# An antibody Fv against a cadherin domain of human Protocadherin Fat 4

Target, the Fat 4 cadherin domain: AQALYKVEINENTLTGTDIIQVFAADGDEGTNGQVRYGIVNGNTNQEFRIDSVTGAITVAKPLDREKTPTYHLTVQATDRGSTPRTDTSTVSIVLLDINDFVPVF

Starting antibody: VH: QVQLVQSGAEVKKPGASVKVSCKASGYTFTDYSMHWVRQAPGQGLEWVGWILINSGRAFYAQKFRGRVTMTRDTSISTAYMELSRLRSDDTAVYYCARTNPDGSHTSMDYWGRGTLVTVSS VL: QAVLTQPPSVSGAPGQRVTISCTGSSSNIGAGEEVHWYQQLPGTAPKLLIYGDDERPSGVPDRFSGSKSGTSASLAITGLQAEDEADYYCQSRDDDDGDLVFGGGTQLTVL

This is the structural model for those sequences.
């Protein structure tokens, strides 16, 4: 079964910010060298990046809620063993309006 | 005005453990990762590992797996590195260094001043 | 036995250009991993000089530049100045085990 990750971030979240980490166990070894991560779908303008070793997802470009209020990234984890295995998960990212809590006079 | 302030020098005997701290200020601690890098006297730089501050998950260089633990306390913006079963060749300056937010997150833009750990009988 | 090979020393006169090489392999630089450079003045912590192969952080003069080709990278310093006398380290990631790796360091002497 695919894991689902969900995070809500402000649309003004700075480039370079770590927002969530995905994790897949390699089953054979407990080392960071055995699994590689990639975003394979849902990253329209490459607003997000994933570290291939750690699975950390970061903001790669300025975000604009009016243009894209929600992302559904498909993240692939590949076991680098002699018989590679691949699994996927979904990361749902919702952009929050920075003015949601500002009262109108 | 990013600042990483490390704990003071330590003298340890072989077989002991040491825990070095690194207090961050001038940025949002949980937004970035923290690396640990050591340098034996007169030698080059050696990567020990890193911790993703947001999740608390750490990744260790293969050489140190089983002997090192990296943690953090987000309430006081402090990262820790603990190295166990110390040997004389663990004598080094241990640096904490913040992950550079620009690029691929595999470089280190701000460094602490280092903590000298001396292991001698 | 550094994973990334650097010359142990280089030298140059003030105003000259020097280069420092960083030779890797297909498992790091050759696998597309980025190369970063650090300057370490005597008795101090390293300072990030170049990241992402060729990007300069704010405050680093444009006389420092980086490049990468194949399995190797190079740091170039033009207009050499006395304060450039330091140790220089390249750094990348080993694609096989995911570890970050440093070169052995290069001591730059300004004559």
């Amino acid at each position: 079964a695919q894991a689902l990750y969900k995070v809500e971030i402000n649309e003004n979240t700075l480039t370079g910010t770590d927002i969530i980490q995905v994790f897949a166990a390699d089953g054979d070894e407990g080392t960071n060298g055995q699994v590689r991560y990639g975003i394979v779908n849902g990253n329209t303008n490459q607003e997000f990046r994933i570290d291939s070793v750690t699975g950390a997802i970061t903001v790669a470009k300025p975000l604009d809620r009016e243009k894209t209020p929600t992302y559904h990234l498909t993240v692939q984890a590949t076991d680098r063993g002699s018989t590679p295995r691949t699994d996927t998960s979904t990361v749902s990212i919702v952009l929050l309006d920075i003015n949601d809590f500002v009262p109108v006079f | 005005q990013v600042q990483l302030v490390q704990s003071g020098a330590e003298v340890k005997k072989p077989g002991a453990s040491v825990k070095v701290s690194c207090k961050a200020s001038g940025y949002t601690f949980t937004d970035y990762s923290m690396h640990w890098v050591r340098q034996a006297p007169g030698q080059g730089l050696e990567w020990v590992g890193w911790i993703l501050i947001n999740s608390g998950r750490a990744f260790y260089a293969q050489k140190f797996r089983g002997r090192v633990t990296m943690t953090r306390d987000t309430s006081i913006s402090t990262a820790y590195m603990e190295l166990s079963r110390l040997r004389s060749d663990d004598t080094a300056v241990y640096y904490c260094a913040r992950t550079n937010p620009d690029g691929s997150h595999t470089s280190m833009d701000y460094w602490g001043r280092g903590t000298l750990v001396t292991v001698s009988s | 036995q550094a994973v990334l090979t650097q010359p142990p020393s280089v030298s140059g006169a003030p105003g000259q250009r020097v280069t420092i090489s960083c030779t890797g392999s297909s498992s790091n630089i050759g696998a597309g991993e980025e190369v970063h450079w650090y300057q370490q003045l005597p008795g101090t912590a390293p300072k990030l000089l170049i990241y992402g192969d060729d990007e300069r952080p704010s405050g680093v003069p444009d006389r420092f530049s980086g490049s990468k080709s194949g399995t190797s990278a190079s740091l170039a310093i033009t207009g050499l100045q006395a304060e450039d006398e330091a140790d220089y380290y390249c750094q990348s990631r080993d694609d096989d085990d995911g570890d970050l790796v440093f070169g052995g360091g290069t001591q730059l002497t300004v004559l």

Antibody residues carry H: (heavy) or L: (light) and are numbered sequentially along each chain. Target residues have no prefix.

The site includes a loop at G16, T17 and D18, met by CDR-H1 and CDR-H3. CDR-H2 lies over Q21, F23, D51, T54 and A56, while CDR-L3 reaches D51, V53 and the basic pair R36 and R80. All structures and binding outcomes here come from a prediction model, not from measurement. Each mutant is compared with its parent, the best design so far.

## CDR-H2 and the edges of the site

Q: What follows from H:S33->Y in CDR-H1 with H:S55->Y, H:R57->W and H:F59->D in CDR-H2?

A: Predicted affinity decreases sharply. In the parent, the serines hydrogen-bond to D18 and Q21, H:R57 rests on Q21 and F23, and H:F59 covers T54. The mutant has no reliable pose, so crowding by the new rings is only a possibility.

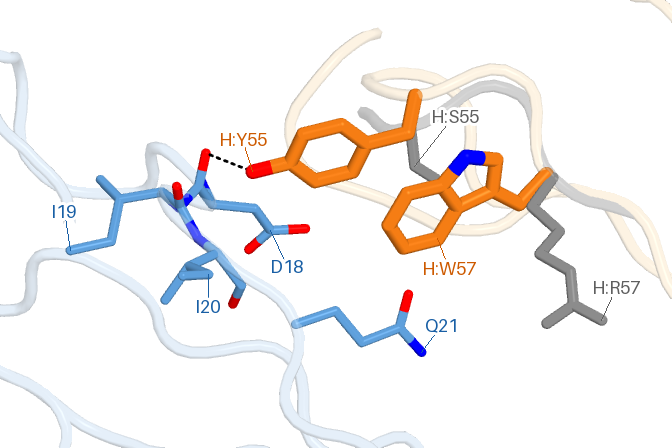
H:S55->Y and H:R57->W near D18, I19, I20 and Q21, with the parent overlaid on the new pose, old side chains gray, new ones orange and target residues blue. The close-ups each come from a single predicted structure, whose polar contacts are dashed; some don't hold up in repeat predictions, and the text doesn't count them.

Q: How does H:H105->S in CDR-H3 fare with L:D95->L in CDR-L3?

A: Predicted affinity increases, and this mutant becomes the parent. The serine trades histidine's contacts with G16 and T58 for a hydrogen bond to D51. The leucine loses a salt bridge to R80 but keeps the backbone bonds to R36 and R80. Elsewhere, H:Y32 settles against G16 and H:N54 bonds to the D18 backbone. Neither substitution can be credited alone.

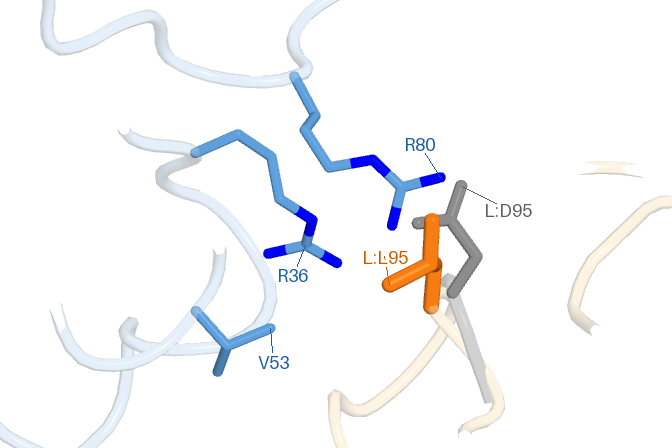
L:D95->L beside R36, V53 and R80.

## Charges in and around CDR-H3

Q: What do H:R57->Y and the CDR-H3 substitution H:T99->K do?

A: The predicted effect is neutral, so the parent stays. Tyrosine covers Q21 and F23 as arginine does. Unlike threonine, lysine reaches the target, bonding to the G16 backbone and forming a salt bridge with D18. L:D96 gains a backbone bond to Q34, while H:L52 leaves Q21.

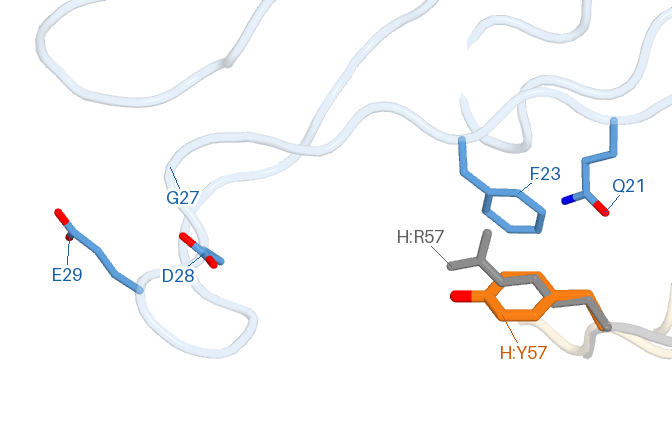
H:R57->Y with Q21, F23 and E29.

Q: What if H:T99->K comes with H:S104->D instead?

A: Predicted affinity is again about unchanged. Lysine makes the same bonds, and H:D104 only grazes R49, like the serine it replaces. H:S105 loses its bond to D51, which may offset any gain.

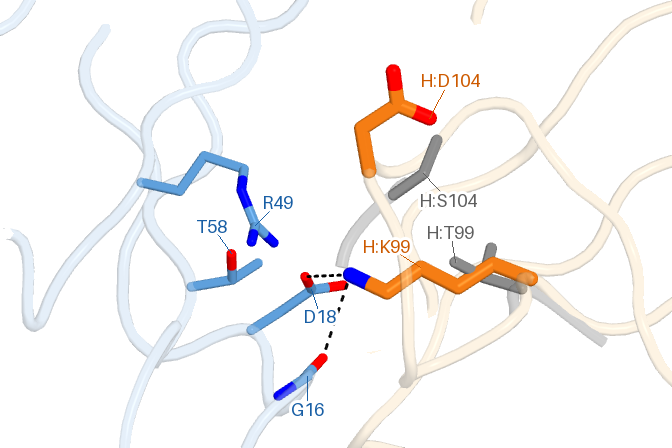
H:T99->K and H:S104->D with G16, D18, R49 and T58.

Q: What comes of H:G103->E with L:E33->K in CDR-L1?

A: The pair is expected to hurt badly. In the parent, the glycine backbone bonds to R49 and L:E33 brushes S52. A side chain might disturb the CDR-H3 turn, but the mutant's pose is too uncertain to show a cause.

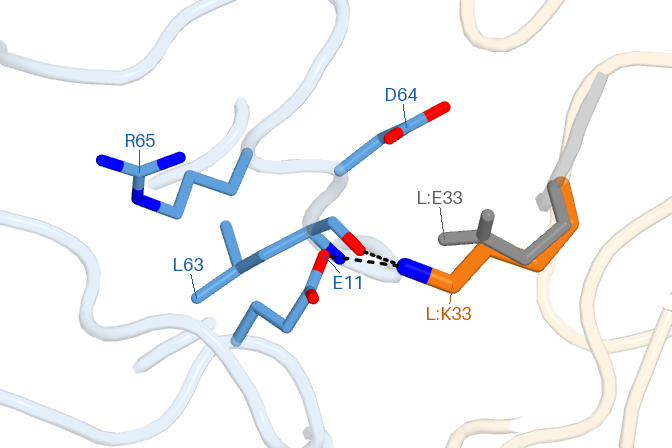
L:E33->K near E11, L63, D64 and R65, with the parent overlaid on the new pose.

Q: How do H:T99->K, H:D102->G, L:D54->N and the reversion L:L95->D fare together?

A: The predicted effect is positive, and all four carry forward. Lysine again engages G16 and D18, L:D95 keeps the backbone bonds to R36 and R80, and H:Y32 gains T17, though H:S105 releases D51. Neither H:102 nor L:54, in CDR-L2, has a steady target contact before or after. Removing their charges or loosening CDR-H3 may let the lysine pay off, but no mutant isolates this.

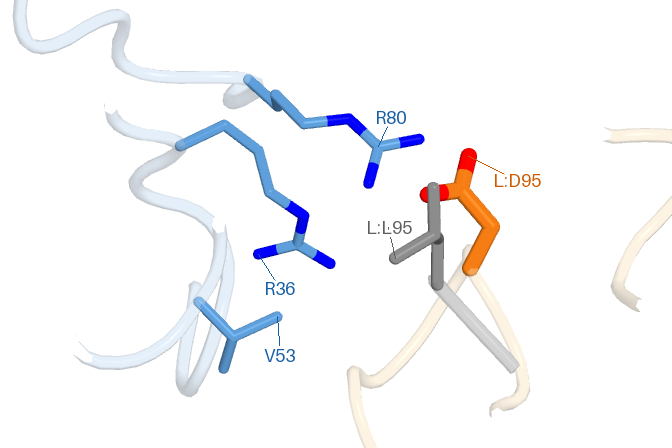
L:L95->D beside R36, V53 and R80.

## CDR-H1 and the Q21 strand

Q: What results from H:D31->N, H:Y32->F, H:R57->Y and H:S104->D?

A: Predicted affinity holds about level, and the parent is kept. Asparagine preserves the T17 packing and the backbone bond to D18, while phenylalanine keeps G16 but loses T17. The other two positions keep their contacts. H:S33 gains a bond to D18, H:F59 reaches T31, and H:L52 slides from Q21 and A56 to T54.

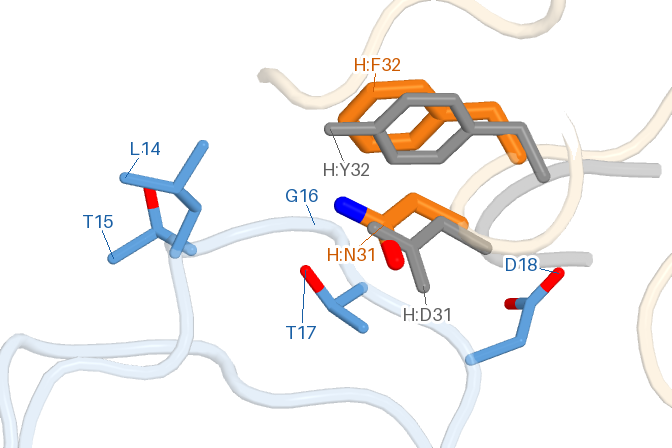
H:Y32->F and H:D31->N along L14 to D18.

Q: And H:S55->N with H:S104->D?

A: Little change is predicted, and neither is retained. Asparagine keeps serine's hydrogen bond to Q21 without its packing. New bonds elsewhere, including an H:R57 salt bridge to E29, may balance the loss of H:R57 packing on Q21 and of the H:G103 bond to R49.

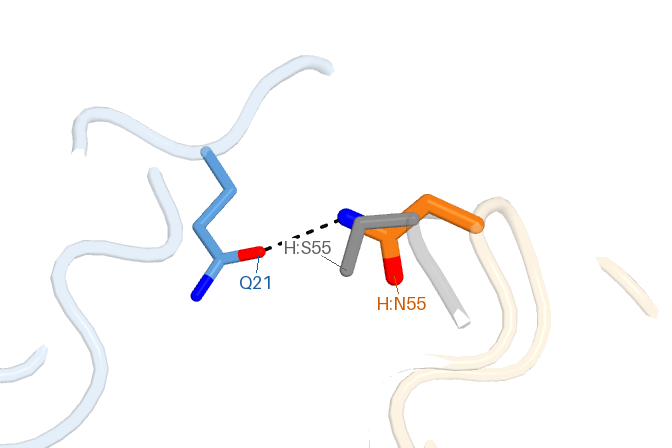
H:S55->N beside Q21.

## The T54 patch and the D18 loop

Q: What happens with H:W50->Q, H:N54->K and H:F59->T in CDR-H2, plus L:G98->W in CDR-L3?

A: The predicted effect is strongly negative. The new tryptophan spreads over Q34, V35, R36, V53 and R80, where glycine hardly reaches, and lysine engages D18 and I19 more closely than asparagine. However, the two rings covering D51 and T54 give way to polar groups that only skim T54, and L:D95 loses its backbone bond to R36. The central packing plausibly matters more than the added contacts.

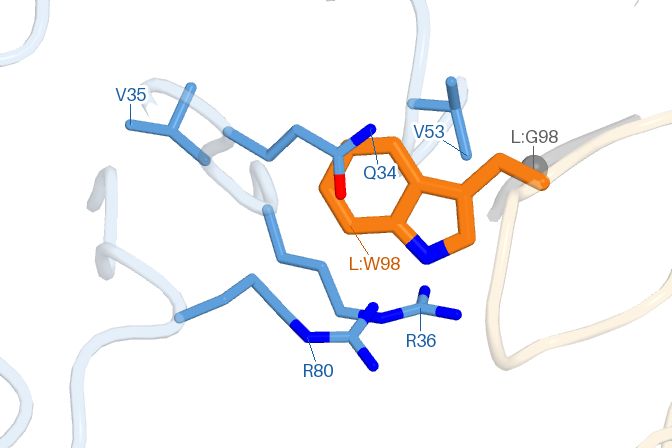
L:G98->W with Q34, V35, R36, V53 and R80.

Q: What about H:D31->H, H:S55->N, H:K99->Y and H:G103->E?

A: Predicted affinity falls steeply, with no dependable pose. The parent's residues engage T17, D18, Q21, G16 and R49. Tyrosine cannot replace lysine's salt bridge to D18, and H:G103->E again accompanies a large drop, so both are suspects.

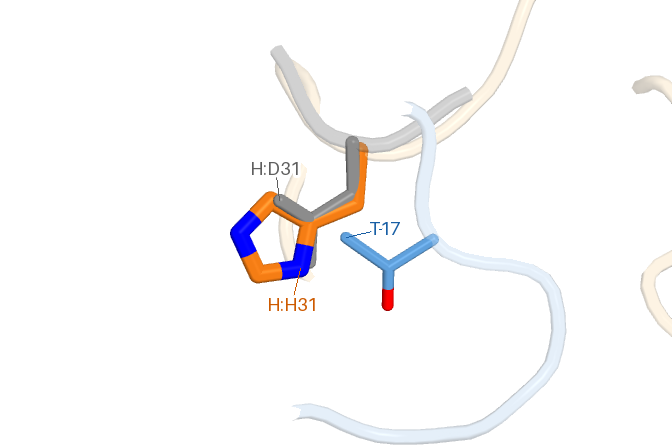
H:D31->H beside T17.

Q: How does a mutant with H:T30->N, H:D31->H, H:W50->Y and H:F59->T compare?

A: Predicted affinity decreases. The two CDR-H1 substitutions leave their contacts with T17 and D18 intact. Tyrosine keeps T54 but loses tryptophan's contact with D51, and threonine scarcely reaches T54. Thinner packing may be responsible, though H:K99 also nears the like-charged R49 and H:G103 loses its bond there.

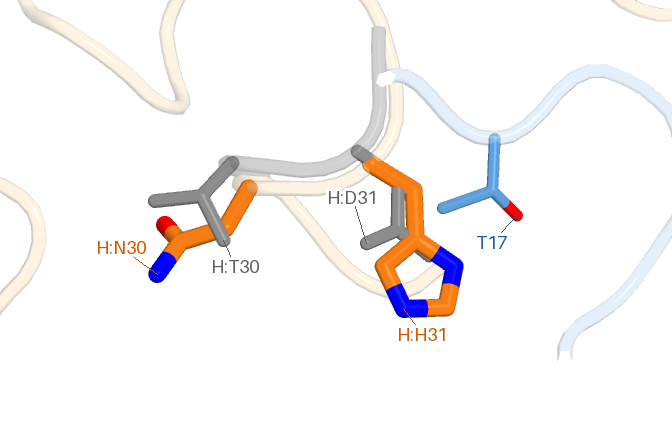
H:D31->H and H:T30->N near T17.

Q: What is the effect of H:N54->L, H:R57->Y, H:K99->Y and H:P101->T?

A: They are expected to hurt greatly, and the mutant cannot be placed reliably. In the parent, H:N54 and H:P101 touch the target only lightly, whereas H:K99 bonds to G16 and D18. Since H:Y57 is tolerated in other mutants, losing the lysine or the proline's rigidity is a likelier cause.

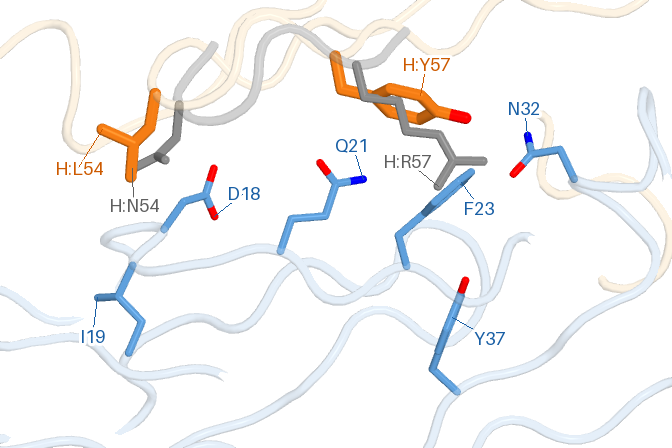
H:R57->Y and H:N54->L with D18, I19, Q21 and F23.

## H:Y32 and the CDR-L3 flank

Q: Where do H:Y32->T and L:R93->T lead?

A: A large decrease in affinity is predicted. The parent's tyrosine lies against G16 and T17, and its arginine pairs with D51 while covering V53. Short, neutral threonines probably cannot fill these roles, although no trustworthy pose confirms it.

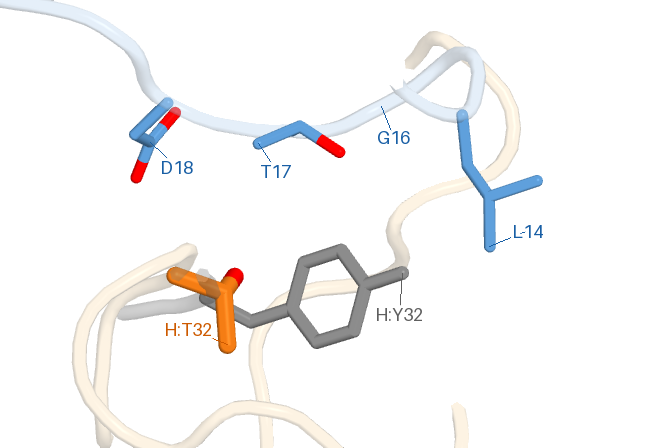
H:Y32->T with L14, G16, T17 and D18.

Q: What do H:Y32->R, H:W50->H, H:L52->A and L:D95->Y produce?

A: Predicted affinity drops far below the parent's. The new tyrosine lies across R36, V53 and R80, but the heavy chain loosens. H:R32 only brushes the G16 loop, H:H50 hardly meets T54, and alanine gives up leucine's hold on Q21 and A56. H:R57 also lifts off F23. These losses seem to outweigh the light chain's added packing.

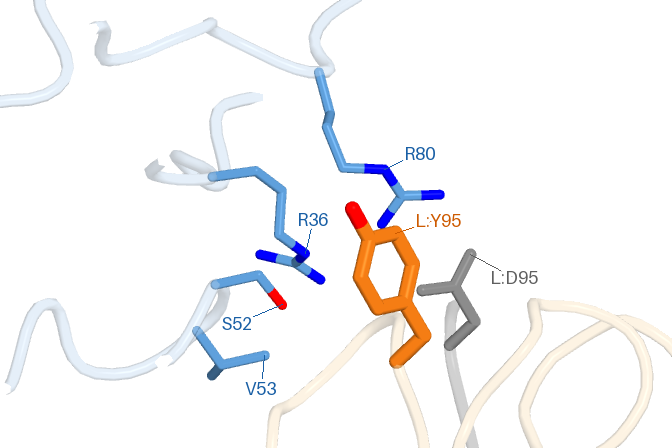
L:D95->Y with R36, S52, V53 and R80.

## The rim around Q21

Q: How do H:D31->N, H:S55->N, H:R57->Y and H:S104->D fare in combination?

A: They are expected to help, and this mutant becomes the parent. H:N31 still holds T17 and D18, H:N55 bonds to Q21 without serine's packing, H:Y57 covers Q21 and F23, and H:D104 stays at the fringe of R49. Each substitution also occurs in a neutral mutant, and the contacts do not explain the gain.

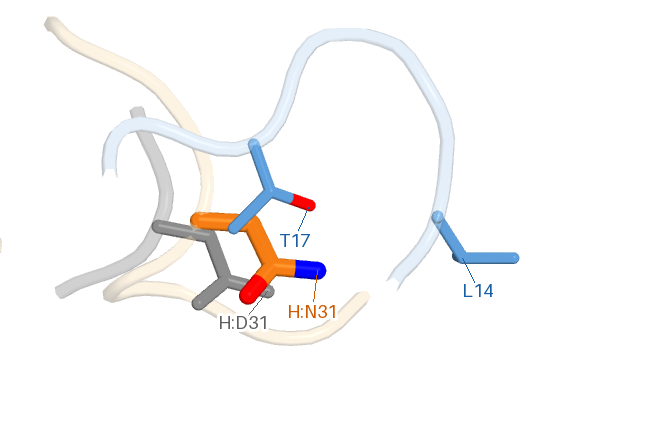
H:D31->N near L14 and T17.

Q: What follows from H:N55->Y with H:K99->R?

A: The predicted effect is negative, so the parent stands. Arginine reproduces lysine's bonds to G16 and D18. Where asparagine bonds only to Q21, tyrosine bonds to the backbone of I19, I20 and Q21 and adds packing. H:N54 loses its bond to the D18 backbone, however, perhaps because the bulkier side chains shift the loop.

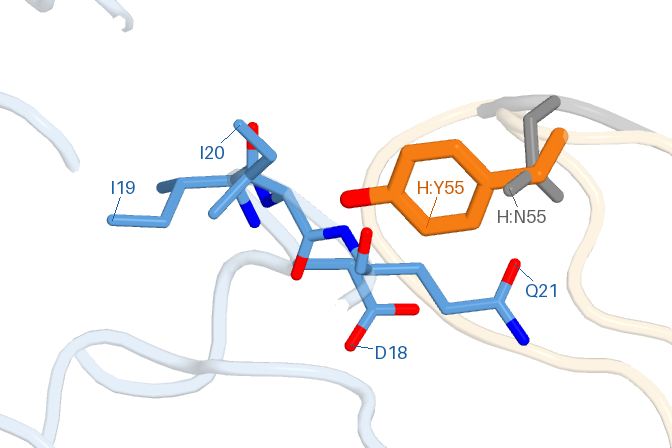
H:N55->Y along D18, I19, I20 and Q21.

## The whole interface

The best design carries H:D31->N, H:S55->N, H:R57->Y, H:T99->K, H:D102->G, H:S104->D, H:H105->S and L:D54->N. Its predicted affinity is far above the starting antibody's, and its interface is modelled with confidence.

Final antibody: VH: QVQLVQSGAEVKKPGASVKVSCKASGYTFTNYSMHWVRQAPGQGLEWVGWILINNGYAFYAQKFRGRVTMTRDTSISTAYMELSRLRSDDTAVYYCARKNPGGDSTSMDYWGRGTLVTVSS VL: QAVLTQPPSVSGAPGQRVTISCTGSSSNIGAGEEVHWYQQLPGTAPKLLIYGDNERPSGVPDRFSGSKSGTSASLAITGLQAEDEADYYCQSRDDDDGDLVFGGGTQLTVL

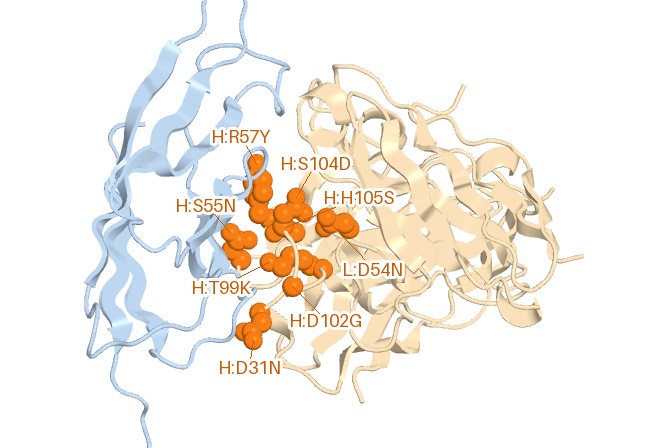
The final complex, with the target pale blue, the antibody pale orange and side chains that differ from the start as orange spheres.

Because substitutions come in groups, the preferences of single positions are inferred. At the centre, the predictions favor large hydrophobic side chains: H:W50 on D51 and T54, H:F59 on T54, and H:L52 on Q21 and A56. Beside them, they favor a compact hydrogen-bonding residue at H:55 and accept tyrosine or arginine at H:57.

At the D18 loop, the favored designs have an aromatic H:32, a small H:S33, a backbone bond from H:31 and lysine at H:99. They keep H:G103 for its backbone bond to R49 and the positive L:R93 for D51. L:D95 and L:D96 meet R36 and R80 through backbone bonds and salt bridges, although leucine is also tolerated at L:95.

The predictions disfavor combinations that shrink the central side chains, put glutamate at H:103 or tyrosine at H:99, or shorten H:Y32 and L:R93. Extra aromatic contacts at the rim are not expected to make up for lost packing at the centre.